Scientist: How does a small protein grip a surface where charged arginines and polar loops surround patches of hydrophobic side chains? That is the problem posed by this site on NtaB, an FMN reductase (NADH) from Alphaproteobacteria.

The target sequence is: MKTVTPGPGSERSYRDALGRFATGVTVVTTAGPDGPMAITANSFSSLSLDPPLVLWAPAKSSRRYQLFCDTPRFAIHVLADDQLPVALHFARTGHDFAPMDWEVGPDGLPLLRHFAARFDCTRHDVHDGGDHAIVVGRVNDVTIGDADPLVFANGEYGRFSLGL

The starting minibinder, 72 residues long, is: RRSEYEREVERYYDEAAEALRAIKDSNDDFNDDDLEFAEGALNQEYNYVLRNGLSVEAFLDFIEDLLEYFRR

Co-folded model of the target and the binder:
């Protein structure tokens, strides 16, 4: 059992603690002035059923930050368990959609064709969250894929397994 | 007590993690959140190598490919 105070010198331990909360992995897409833009994130959360709201949190240190705060439309793709390469790709770069199987949806929204679930959103609000913003999306449509989600926990990737 | 094998694999893991951080420090569009996702791939392979007793050479081959990918 280890107790740490967040701050300089304990950054790794704090991230380890955050990693105890298993998440999915998402890729958030939007249309940018120079073409489609994407970002890998695991900050997705449900927020409200009525109205249907979700949120995610882009880092202020990202060059992609301002676009995702300003964009009126975005799609949140919960990645399938075979999409680790997609997660790494959009962690590395936001602009290169060439190796992806994607399409331009209604209103110009870039959409990946493969996912565990996709939330097509209108930006509802943006809140300051320290070194991140909290971007709230109103869900216009959700599409549920056939695949199980990619899981991230304890600093590792995994998949959902039936059984307890 | 960790074996010599485990210490050697851990040393290469530490070197790879430091190399990923150096890539982040040199790339303004690759931040701490992005680094965590890249480290996730390294962590997964590290534990896989230890669990299955794979060779140090196999782990080094993975590290080289990972670093080359993120350096592009």
């Amino acid at each position: 059992m280890k107790t740490v105070t967040p701050g300089p010198g304990s950054e790794r331990s704090y991230r380890d603690a955050l990693g105890r909360f298993a998440t999915g992995v998402t890729v958030v897409t939007t249309a940018g002035p120079d073409g489609p833009m994407a970002i890998t994130a695991n900050s997705f959360s449900s927020l409200s059923l009525d109205p249907p709201l979700v949120l995610w949190a882009p880092a202020k240190s990202s060059r992609r930050y301002q676009l995702f705060c300003d964009t009126p439309r975005f799609a949140i793709h919960v990645l399938a368990d075979d999409q680790l390469p997609v997660a790494l790709h959009f962690a590395r770069t936001g602009h290169d959609f060439a190796p992806m199987d994607w399409e331009v949806g209604p209103d110009g929204l870039p959409l990946l064709r493969h996912f565990a679930a996709r939330f097509d959103c209108t930006r509802h609000d943006v809140h300051d969250g320290g070194d991140h913003a909290i971007v709230v999306g109103r869900v216009n449509d959700v599409t549920i894929g056939d695949a199980d989600p990619l899981v991230f926990a304890n600093g590792e990737y995994g998949r959902f397994s039936l059984g307890l | 007590r960790r074996s010599e094998y485990e210490r050697e694999v851990e040393r290469y893991y530490d070197e790879a993690a430091e190399a990923l951080r150096a890539i982040k420090d040199s790339n303004d569009d690759f931040n701490d959140d992005d680094l965590e996702f890249a480290e996730g791939a390294l962590n997964q392979e590290y534990n896989y190598v230890l669990r299955n007793g794979l060779s140090v050479e196999a782990f080094l081959d993975f590290i080289e490919d990972l670093l080359e990918y993120f350096r592009r």

Colleague: It has to balance burying nonpolar surface against satisfying polar groups. Every structure and binding effect here is computed by a prediction model, and none is measured. Each mutant is built on, and compared with, the working design, meaning the best so far.

Scientist: Take D34L, F70L and R72W. The binder's D34 rests against target A91, F70 against target L88 and R92, and R72 lies near the similarly charged R92. Do these mutations help or hurt?

Colleague: They are predicted to hurt badly. The binder can no longer be placed reliably, so there are no contacts to explain the result. We keep the starting design.

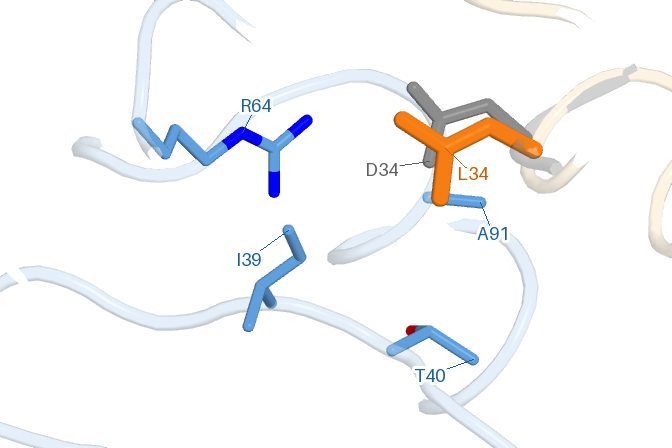
D34L near target I39, T40, R64 and A91, with the old side chain gray, the new one orange and target residues blue. Dashes in these pictures mark polar contacts in a single prediction; some don't hold up in repeat predictions, and the text doesn't count them.

Scientist: In the binder loop before helix 2, D29 touches target R63 and forms a salt bridge with R64, while N31 hydrogen-bonds to target S61. Is the D29E, N31D mutant an improvement?

Colleague: No, it's a predicted step backward. E29 still touches R63, but the R64 bridge passes to binder D34, and D31 only brushes target A59, S61 and S62. Losing the S61 hydrogen bond may contribute, though the mutations cannot be separated.

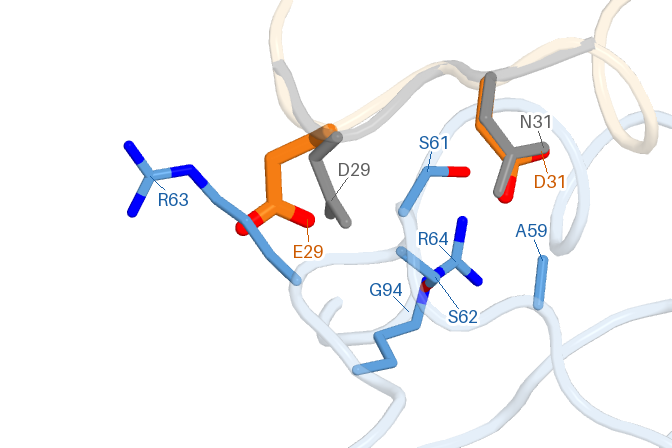
D29E and N31D beside target A59, S61, S62, R63 and R64.

Scientist: Binder R2 has no lasting target contact, and Q44, on helix 2, grazes target L84, E156 and Y157. Do R2K and Q44T improve complementarity?

Colleague: Yes, predicted binding improves, and both join the working design. K2 also lacks a steady partner, while T44 hydrogen-bonds to the backbone of Y157. Threonine's short side chain may hold its hydroxyl in position better than glutamine holds its amide, although neither mutation is assessed alone.

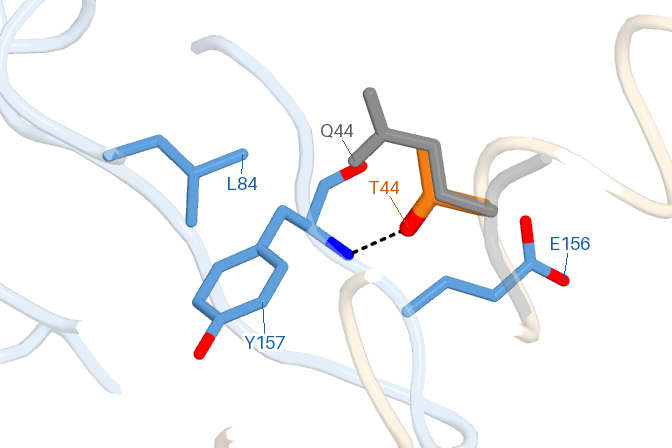
Q44T beside target L84, E156 and Y157.

Scientist: D29V replaces the binder aspartate facing target R63 and R64, and F70Y alters the helix 3 ring lying against target L88 and R92. Help or hurt?

Colleague: The prediction is that they hurt, so neither is kept. Y70 retains both neighbors and adds a hydrogen bond to the L88 backbone. V29 touches R63 but cannot pair with R64. A nonpolar side chain may suit this polar patch poorly, though the tyrosine could share the blame.

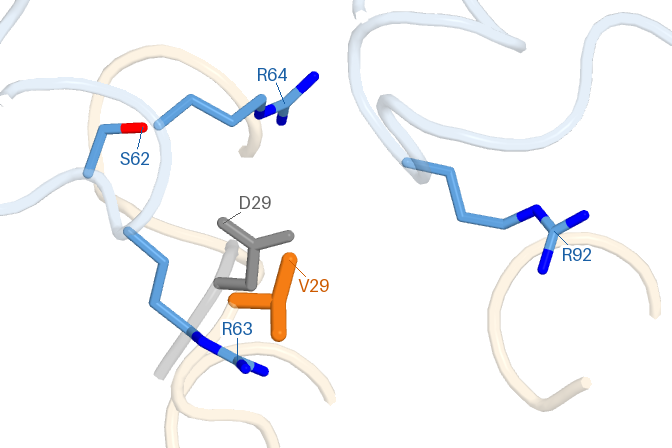
D29V beside target S62, R63, R64 and R92.

Scientist: Binder N47, on helix 2, hydrogen-bonds to target E156. Y69, on helix 3, bonds to target H89 and leans on L88 and R92. Is N47K with Y69W an improvement?

Colleague: No, it's predicted to be on par, and the working design stands. K47 forms a salt bridge with E156, while W69 bonds to the L88 backbone and meets target H89, R92 and T93. Binder F70 gains contacts, but D29 and F30 lose some, so the changes may cancel.

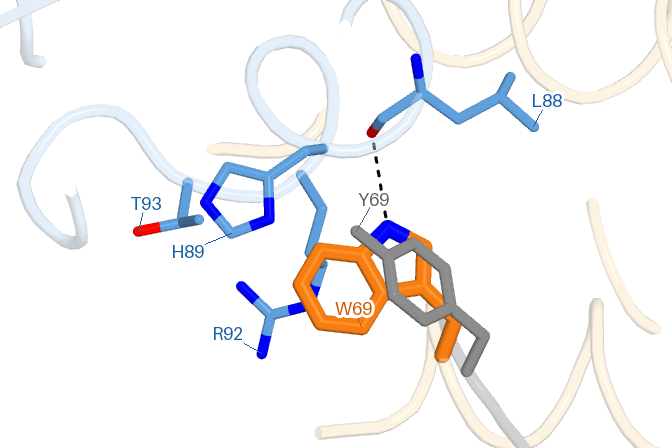
Y69W among target L88, H89, R92 and T93.

Scientist: Consider D29S, G40N and T44I. Binder D29 pairs with target R64, G40 on helix 2 skims target F152 and G155 through Y157, and T44 bonds to the Y157 backbone. Does complementarity improve?

Colleague: No, predicted binding worsens sharply, and no dependable arrangement emerges. Isoleucine lacks threonine's hydroxyl, serine lacks aspartate's charge, and asparagine needs more room than glycine. Any of these could matter.

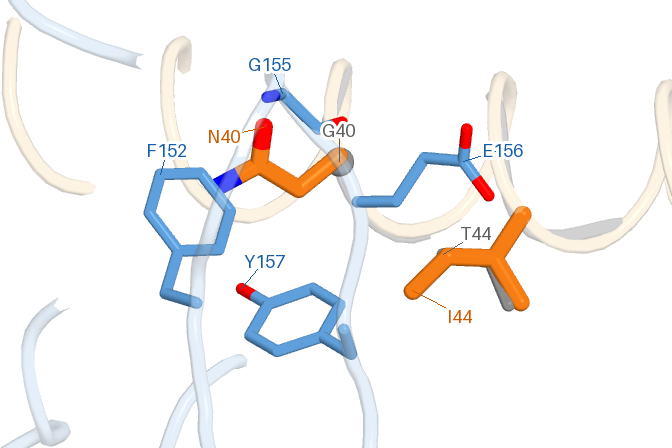
T44I and G40N laid onto the earlier design's pose, near target F152, G155, E156 and Y157.

Scientist: The binder's loop residue D28 forms a salt bridge with target R63. F37, on helix 2, nestles against target T40, A41, N42 and A91. Do D28K and F37A help or hurt?

Colleague: They hurt greatly in the prediction. K28 merely grazes target S61, and A37 keeps only its backbone hydrogen bond to target Y157. Binder D29 switches its bridge to R63, and F30 loses its packing. Alanine probably leaves a gap, while lysine may be repelled by the arginines.

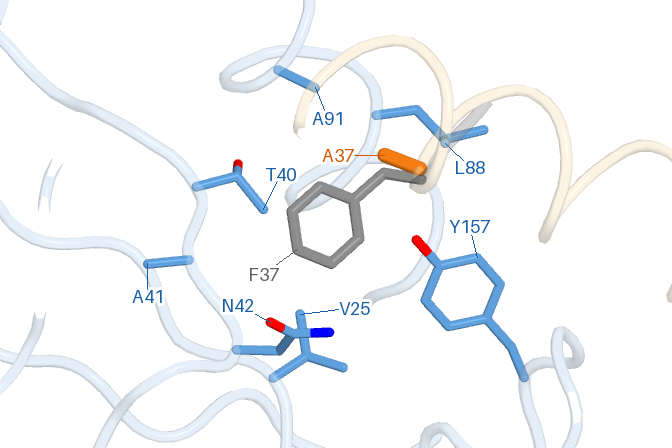
F37A with target T40, A41, N42, A91 and Y157.

Scientist: Binder D29 meets target R63 and R64, its neighbor F30 covers target A91 and R92, and E36 on helix 2 pairs with target R15 and touches F152. Is the D29E, F30M, E36Y mutant an improvement?

Colleague: Yes, a predicted improvement, and it becomes the working design. E29 hydrogen-bonds to target T93 and the G94 backbone, and through its own backbone to R64. M30 lies against R92, and Y36 against R15 and F152. Binder N27 and D28 also gain hydrogen bonds.

D29E fares poorly alongside N31D, so its value may depend on its neighbors. Perhaps flexible methionine lets the loop settle where glutamate's extra reach is useful, but the credit belongs to the set.

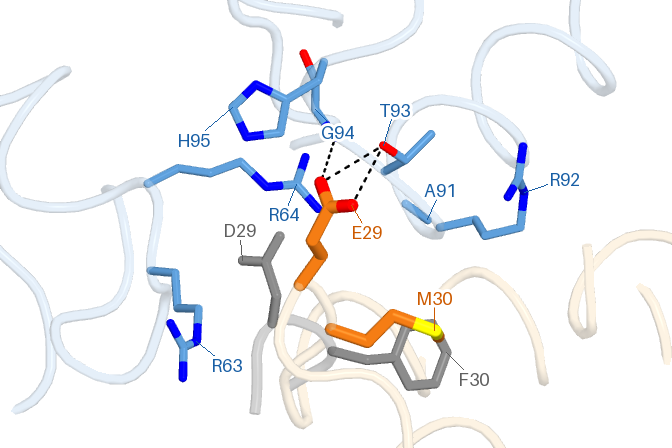
D29E and F30M near target R63, R64, R92, T93 and G94.

Scientist: Binder A22, on helix 1, has no regular partner, D32 on helix 2 brushes target R15, and D28 holds target R63 by charge and a backbone hydrogen bond. Do A22E, D28P and D32E improve the fit?

Colleague: No, predicted binding is about unchanged, so they aren't adopted. The glutamates add no contacts. P28 rests against R63 without either polar interaction, suggesting that those are dispensable here.

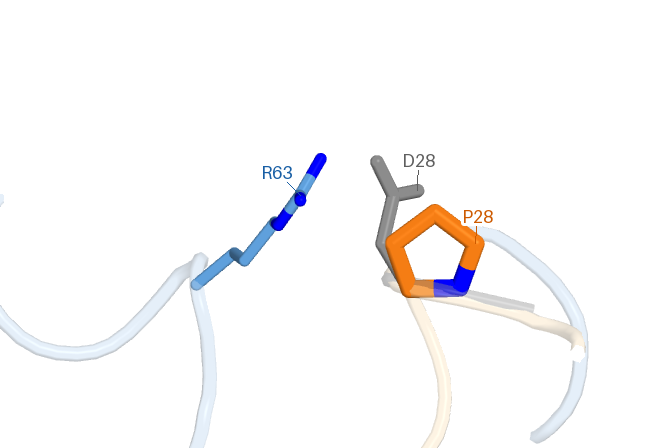
D28P beside target R63.

Scientist: Binder N27, in the loop, bonds to the backbone of target R92, Y36 lies on target R15 and F152, and N47 bonds to target E156. Do N27Q, Y36Q and N47H help or hurt?

Colleague: Neither, by the prediction. Q27 loses its partner, Q36 keeps only F152, and H47 preserves the E156 bond. Binder E29 takes over the bridge to target R63 from D28, and F37 regains target A91, which may offset the losses.

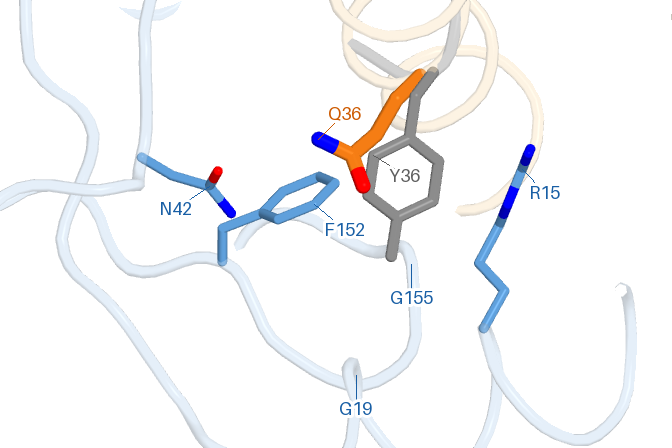
Y36Q near target R15, G19, N42, F152 and G155.

Scientist: A22E changes that partnerless helix 1 position, and F37L replaces the binder ring now against target T40, A41, N42 and F152. Does this mutant improve on the working design?

Colleague: No, its computed binding is on par. L37 keeps T40 and the backbone bond to target Y157. Despite touching less, leucine seems to supply enough hydrophobic bulk.

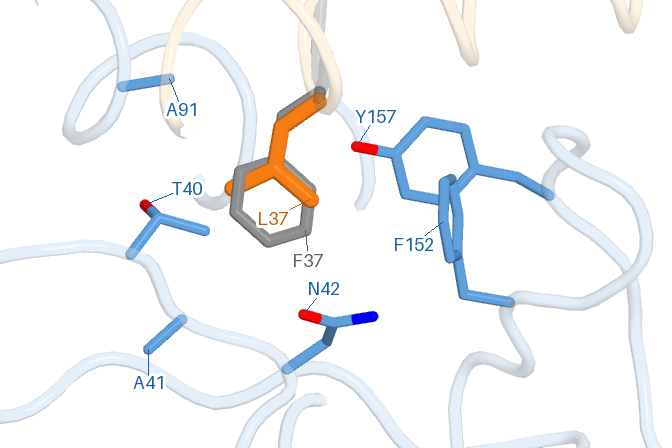
F37L among target T40, A41, N42, F152 and Y157.

Scientist: Binder N27 bonds to the target's R92 backbone, and E29 to target R64, T93 and G94. Do N27Y and E29S improve complementarity?

Colleague: No, modelled binding becomes much worse. Y27 finds no stable partner, S29 only skims target R63, R64 and R92, and binder D28, M30 and N31 lose contacts too. Since N27Q gives up the R92 bond without evident cost, serine's short reach is a plausible cause, though tyrosine's bulk could also disturb the loop.

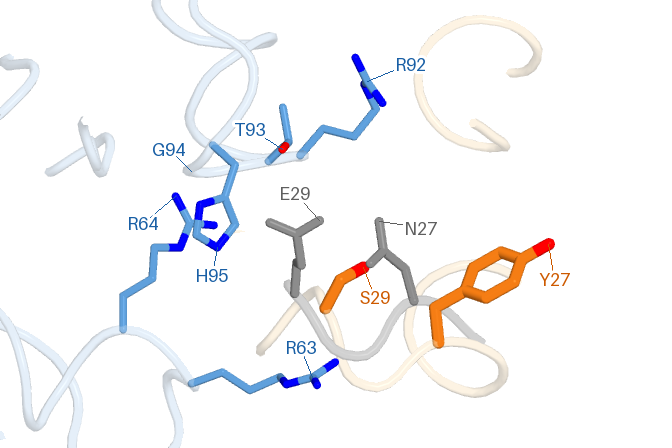
E29S and N27Y near target R63, R64, R92, T93 and G94.

Scientist: Along binder helix 2, Y36 touches target R15 and F152, F37 sits by target T40 through N42, and N47 bonds to target E156. Do Y36D, F37L and N47R help or hurt?

Colleague: Neither, as modelled. D36 forms a salt bridge with R15, R47 forms one with E156, and L37 meets target T40 and A91. Binder D33 loses its own bridge to R15, so the new charge pairs may partly just replace what was there.

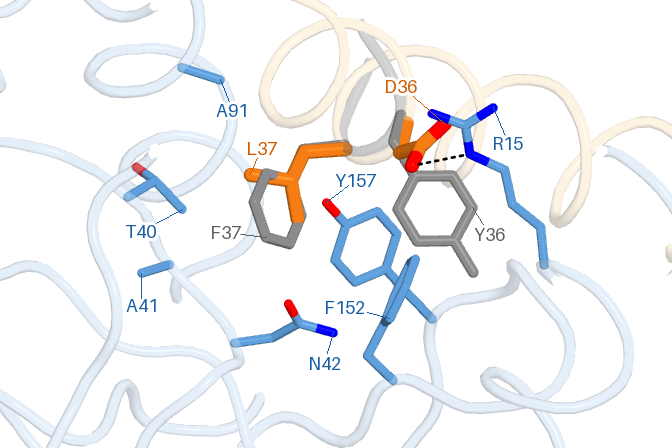
F37L and Y36D near target R15, T40, A91 and F152.

Scientist: On the same helix, binder F37 contacts target T40 through N42 and F152, G40 skims the target around G155, and binder A41 touches target L88. Is F37M, G40L, A41M an improvement?

Colleague: No, it's a large predicted step backward, with no trustworthy placement of the binder. Larger side chains at binder positions 40 and 41 may stop the helix approaching closely. That fits the G40N mutant too, but both carry other mutations.

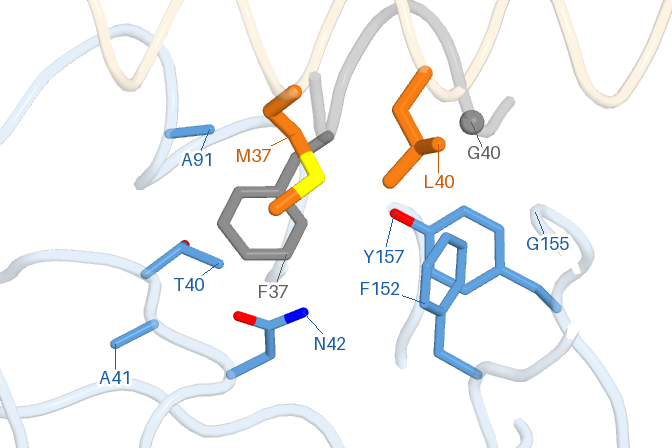
F37M and G40L with target T40, N42, F152, G155 and Y157.

Scientist: Binder D28 pairs with target R63, while M30 leans on target R92 and the terminal R72 bonds to it through its backbone. Do D28L, M30E and R72F improve the fit?

Colleague: No, predicted binding falls steeply. L28 has no lasting contact, E30 and F72 hardly reach R92, and binder N27 and E29 lose hydrogen bonds. Glutamate might look attractive beside an arginine, but methionine's nonpolar contact may seat the loop better. The individual effects remain unresolved.

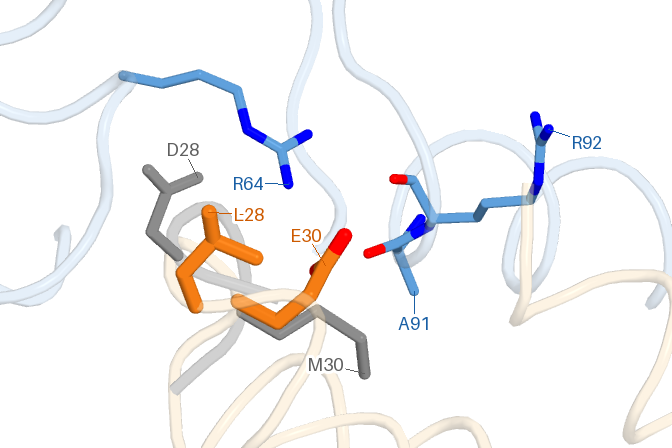
D28L and M30E near target R64, A91 and R92, with the old binder laid onto the new pose.

Scientist: What about D28P with N47R, changing the binder's partners for target R63 and E156, respectively? Help or hurt?

Colleague: Neither is expected. P28 keeps the packing and backbone bond with R63, while R47 forms a salt bridge with E156. One charge pair may compensate for the other, or neither may count for much, as is common where water competes.

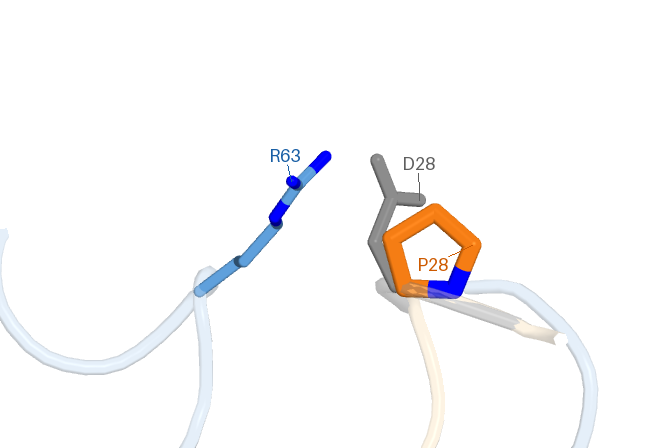
D28P next to target R63.

Scientist: Now combine D28P with R51E and R72Q. Binder D28 holds target R63, R51 on helix 2 has no steady partner, and R72's backbone bonds to target R92. Is that an improvement?

Colleague: No, it's on par in the prediction. P28 still touches R63, E51 remains unengaged, and Q72 keeps the R92 bond, presumably because a backbone bond needn't depend on an arginine side chain.

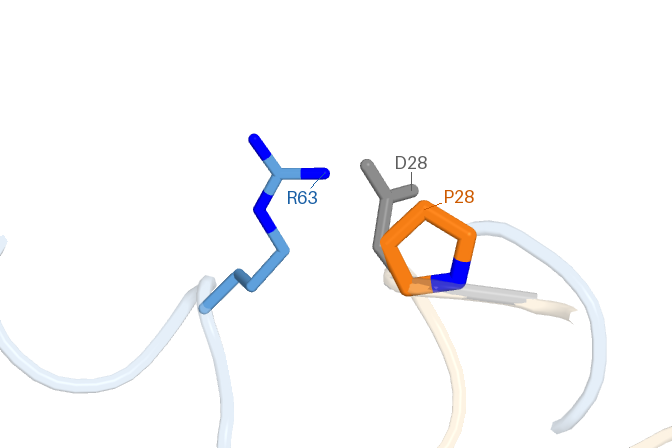
D28P with target R63.

Scientist: Binder E18, on helix 1, makes no consistent contact, while F37 lies against target T40, A41, N42 and F152. Do E18A and F37L improve complementarity?

Colleague: No, expected binding is essentially unchanged. A18 stays uninvolved, and L37 touches T40 and F152 and retains the backbone bond to target Y157. Again, an aromatic ring appears optional here.

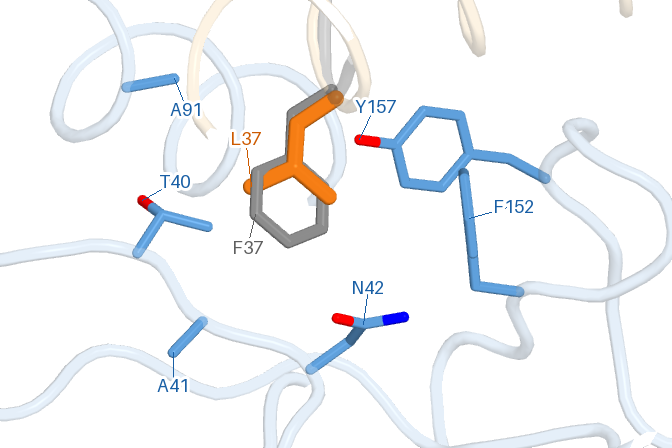
F37L beside target T40, A41, N42, F152 and Y157.

Scientist: Binder D28 pairs with target R63, E29 bonds to target R64, T93 and G94, and F70 covers target L88 and R92. Do D28Q, E29Q and F70D help or hurt?

Colleague: They are predicted to hurt severely. Both glutamines make only glancing contacts, and D70 gains a salt bridge with R92 but leaves L88. Removing negative charge from the loop and hydrophobic cover from L88 could both be costly.

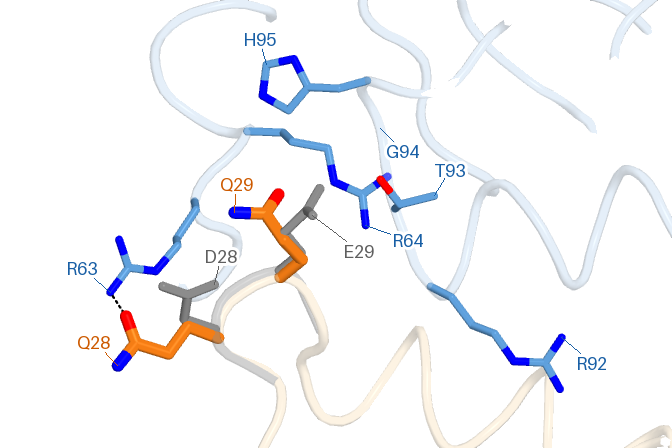
E29Q and D28Q near target R63, R64, R92, T93 and G94.

Scientist: Which design comes out best overall?

Colleague: The working design carrying R2K, D29E, F30M, E36Y and Q44T. It is predicted to bind far better than the start, with a confidently modelled interface.

Its sequence is: RKSEYEREVERYYDEAAEALRAIKDSNDEMNDDDLYFAEGALNTEYNYVLRNGLSVEAFLDFIEDLLEYFRR

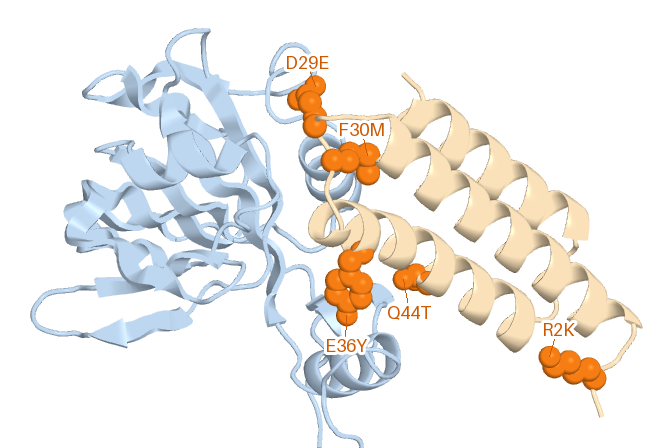
The whole final complex, with the target pale blue, the binder pale orange and side chains that differ from the start as orange spheres.

Scientist: So what does this target want from a binder?

Colleague: The predictions favor an acidic, hydrogen-bonding loop beside target R63, R64 and R92. Binder E29 reaches target T93 and G94, M30 rests on R92, N31 bonds to target S61, and D34, just into helix 2, pairs with R64.

Further along that helix, they favor a substantial hydrophobic side chain at 37, either phenylalanine or leucine, small residues at 40 and 41, and threonine at 44 to meet the target's Y157 backbone. On helix 3, aromatic residues at 69 and 70 cover target L88 and R92. Binder positions 36 and 47 accept varied polar side chains, and 28 tolerates proline.

They disfavor mutants that put serine, valine or glutamine at 29, shrink 37 to alanine, crowd 40 and 41, or place acids at 30 or 70, although each warning comes from combined mutations. A new salt bridge is no assurance of better predicted binding, so the priority appears to be keeping the loop seated and the helices close against the target.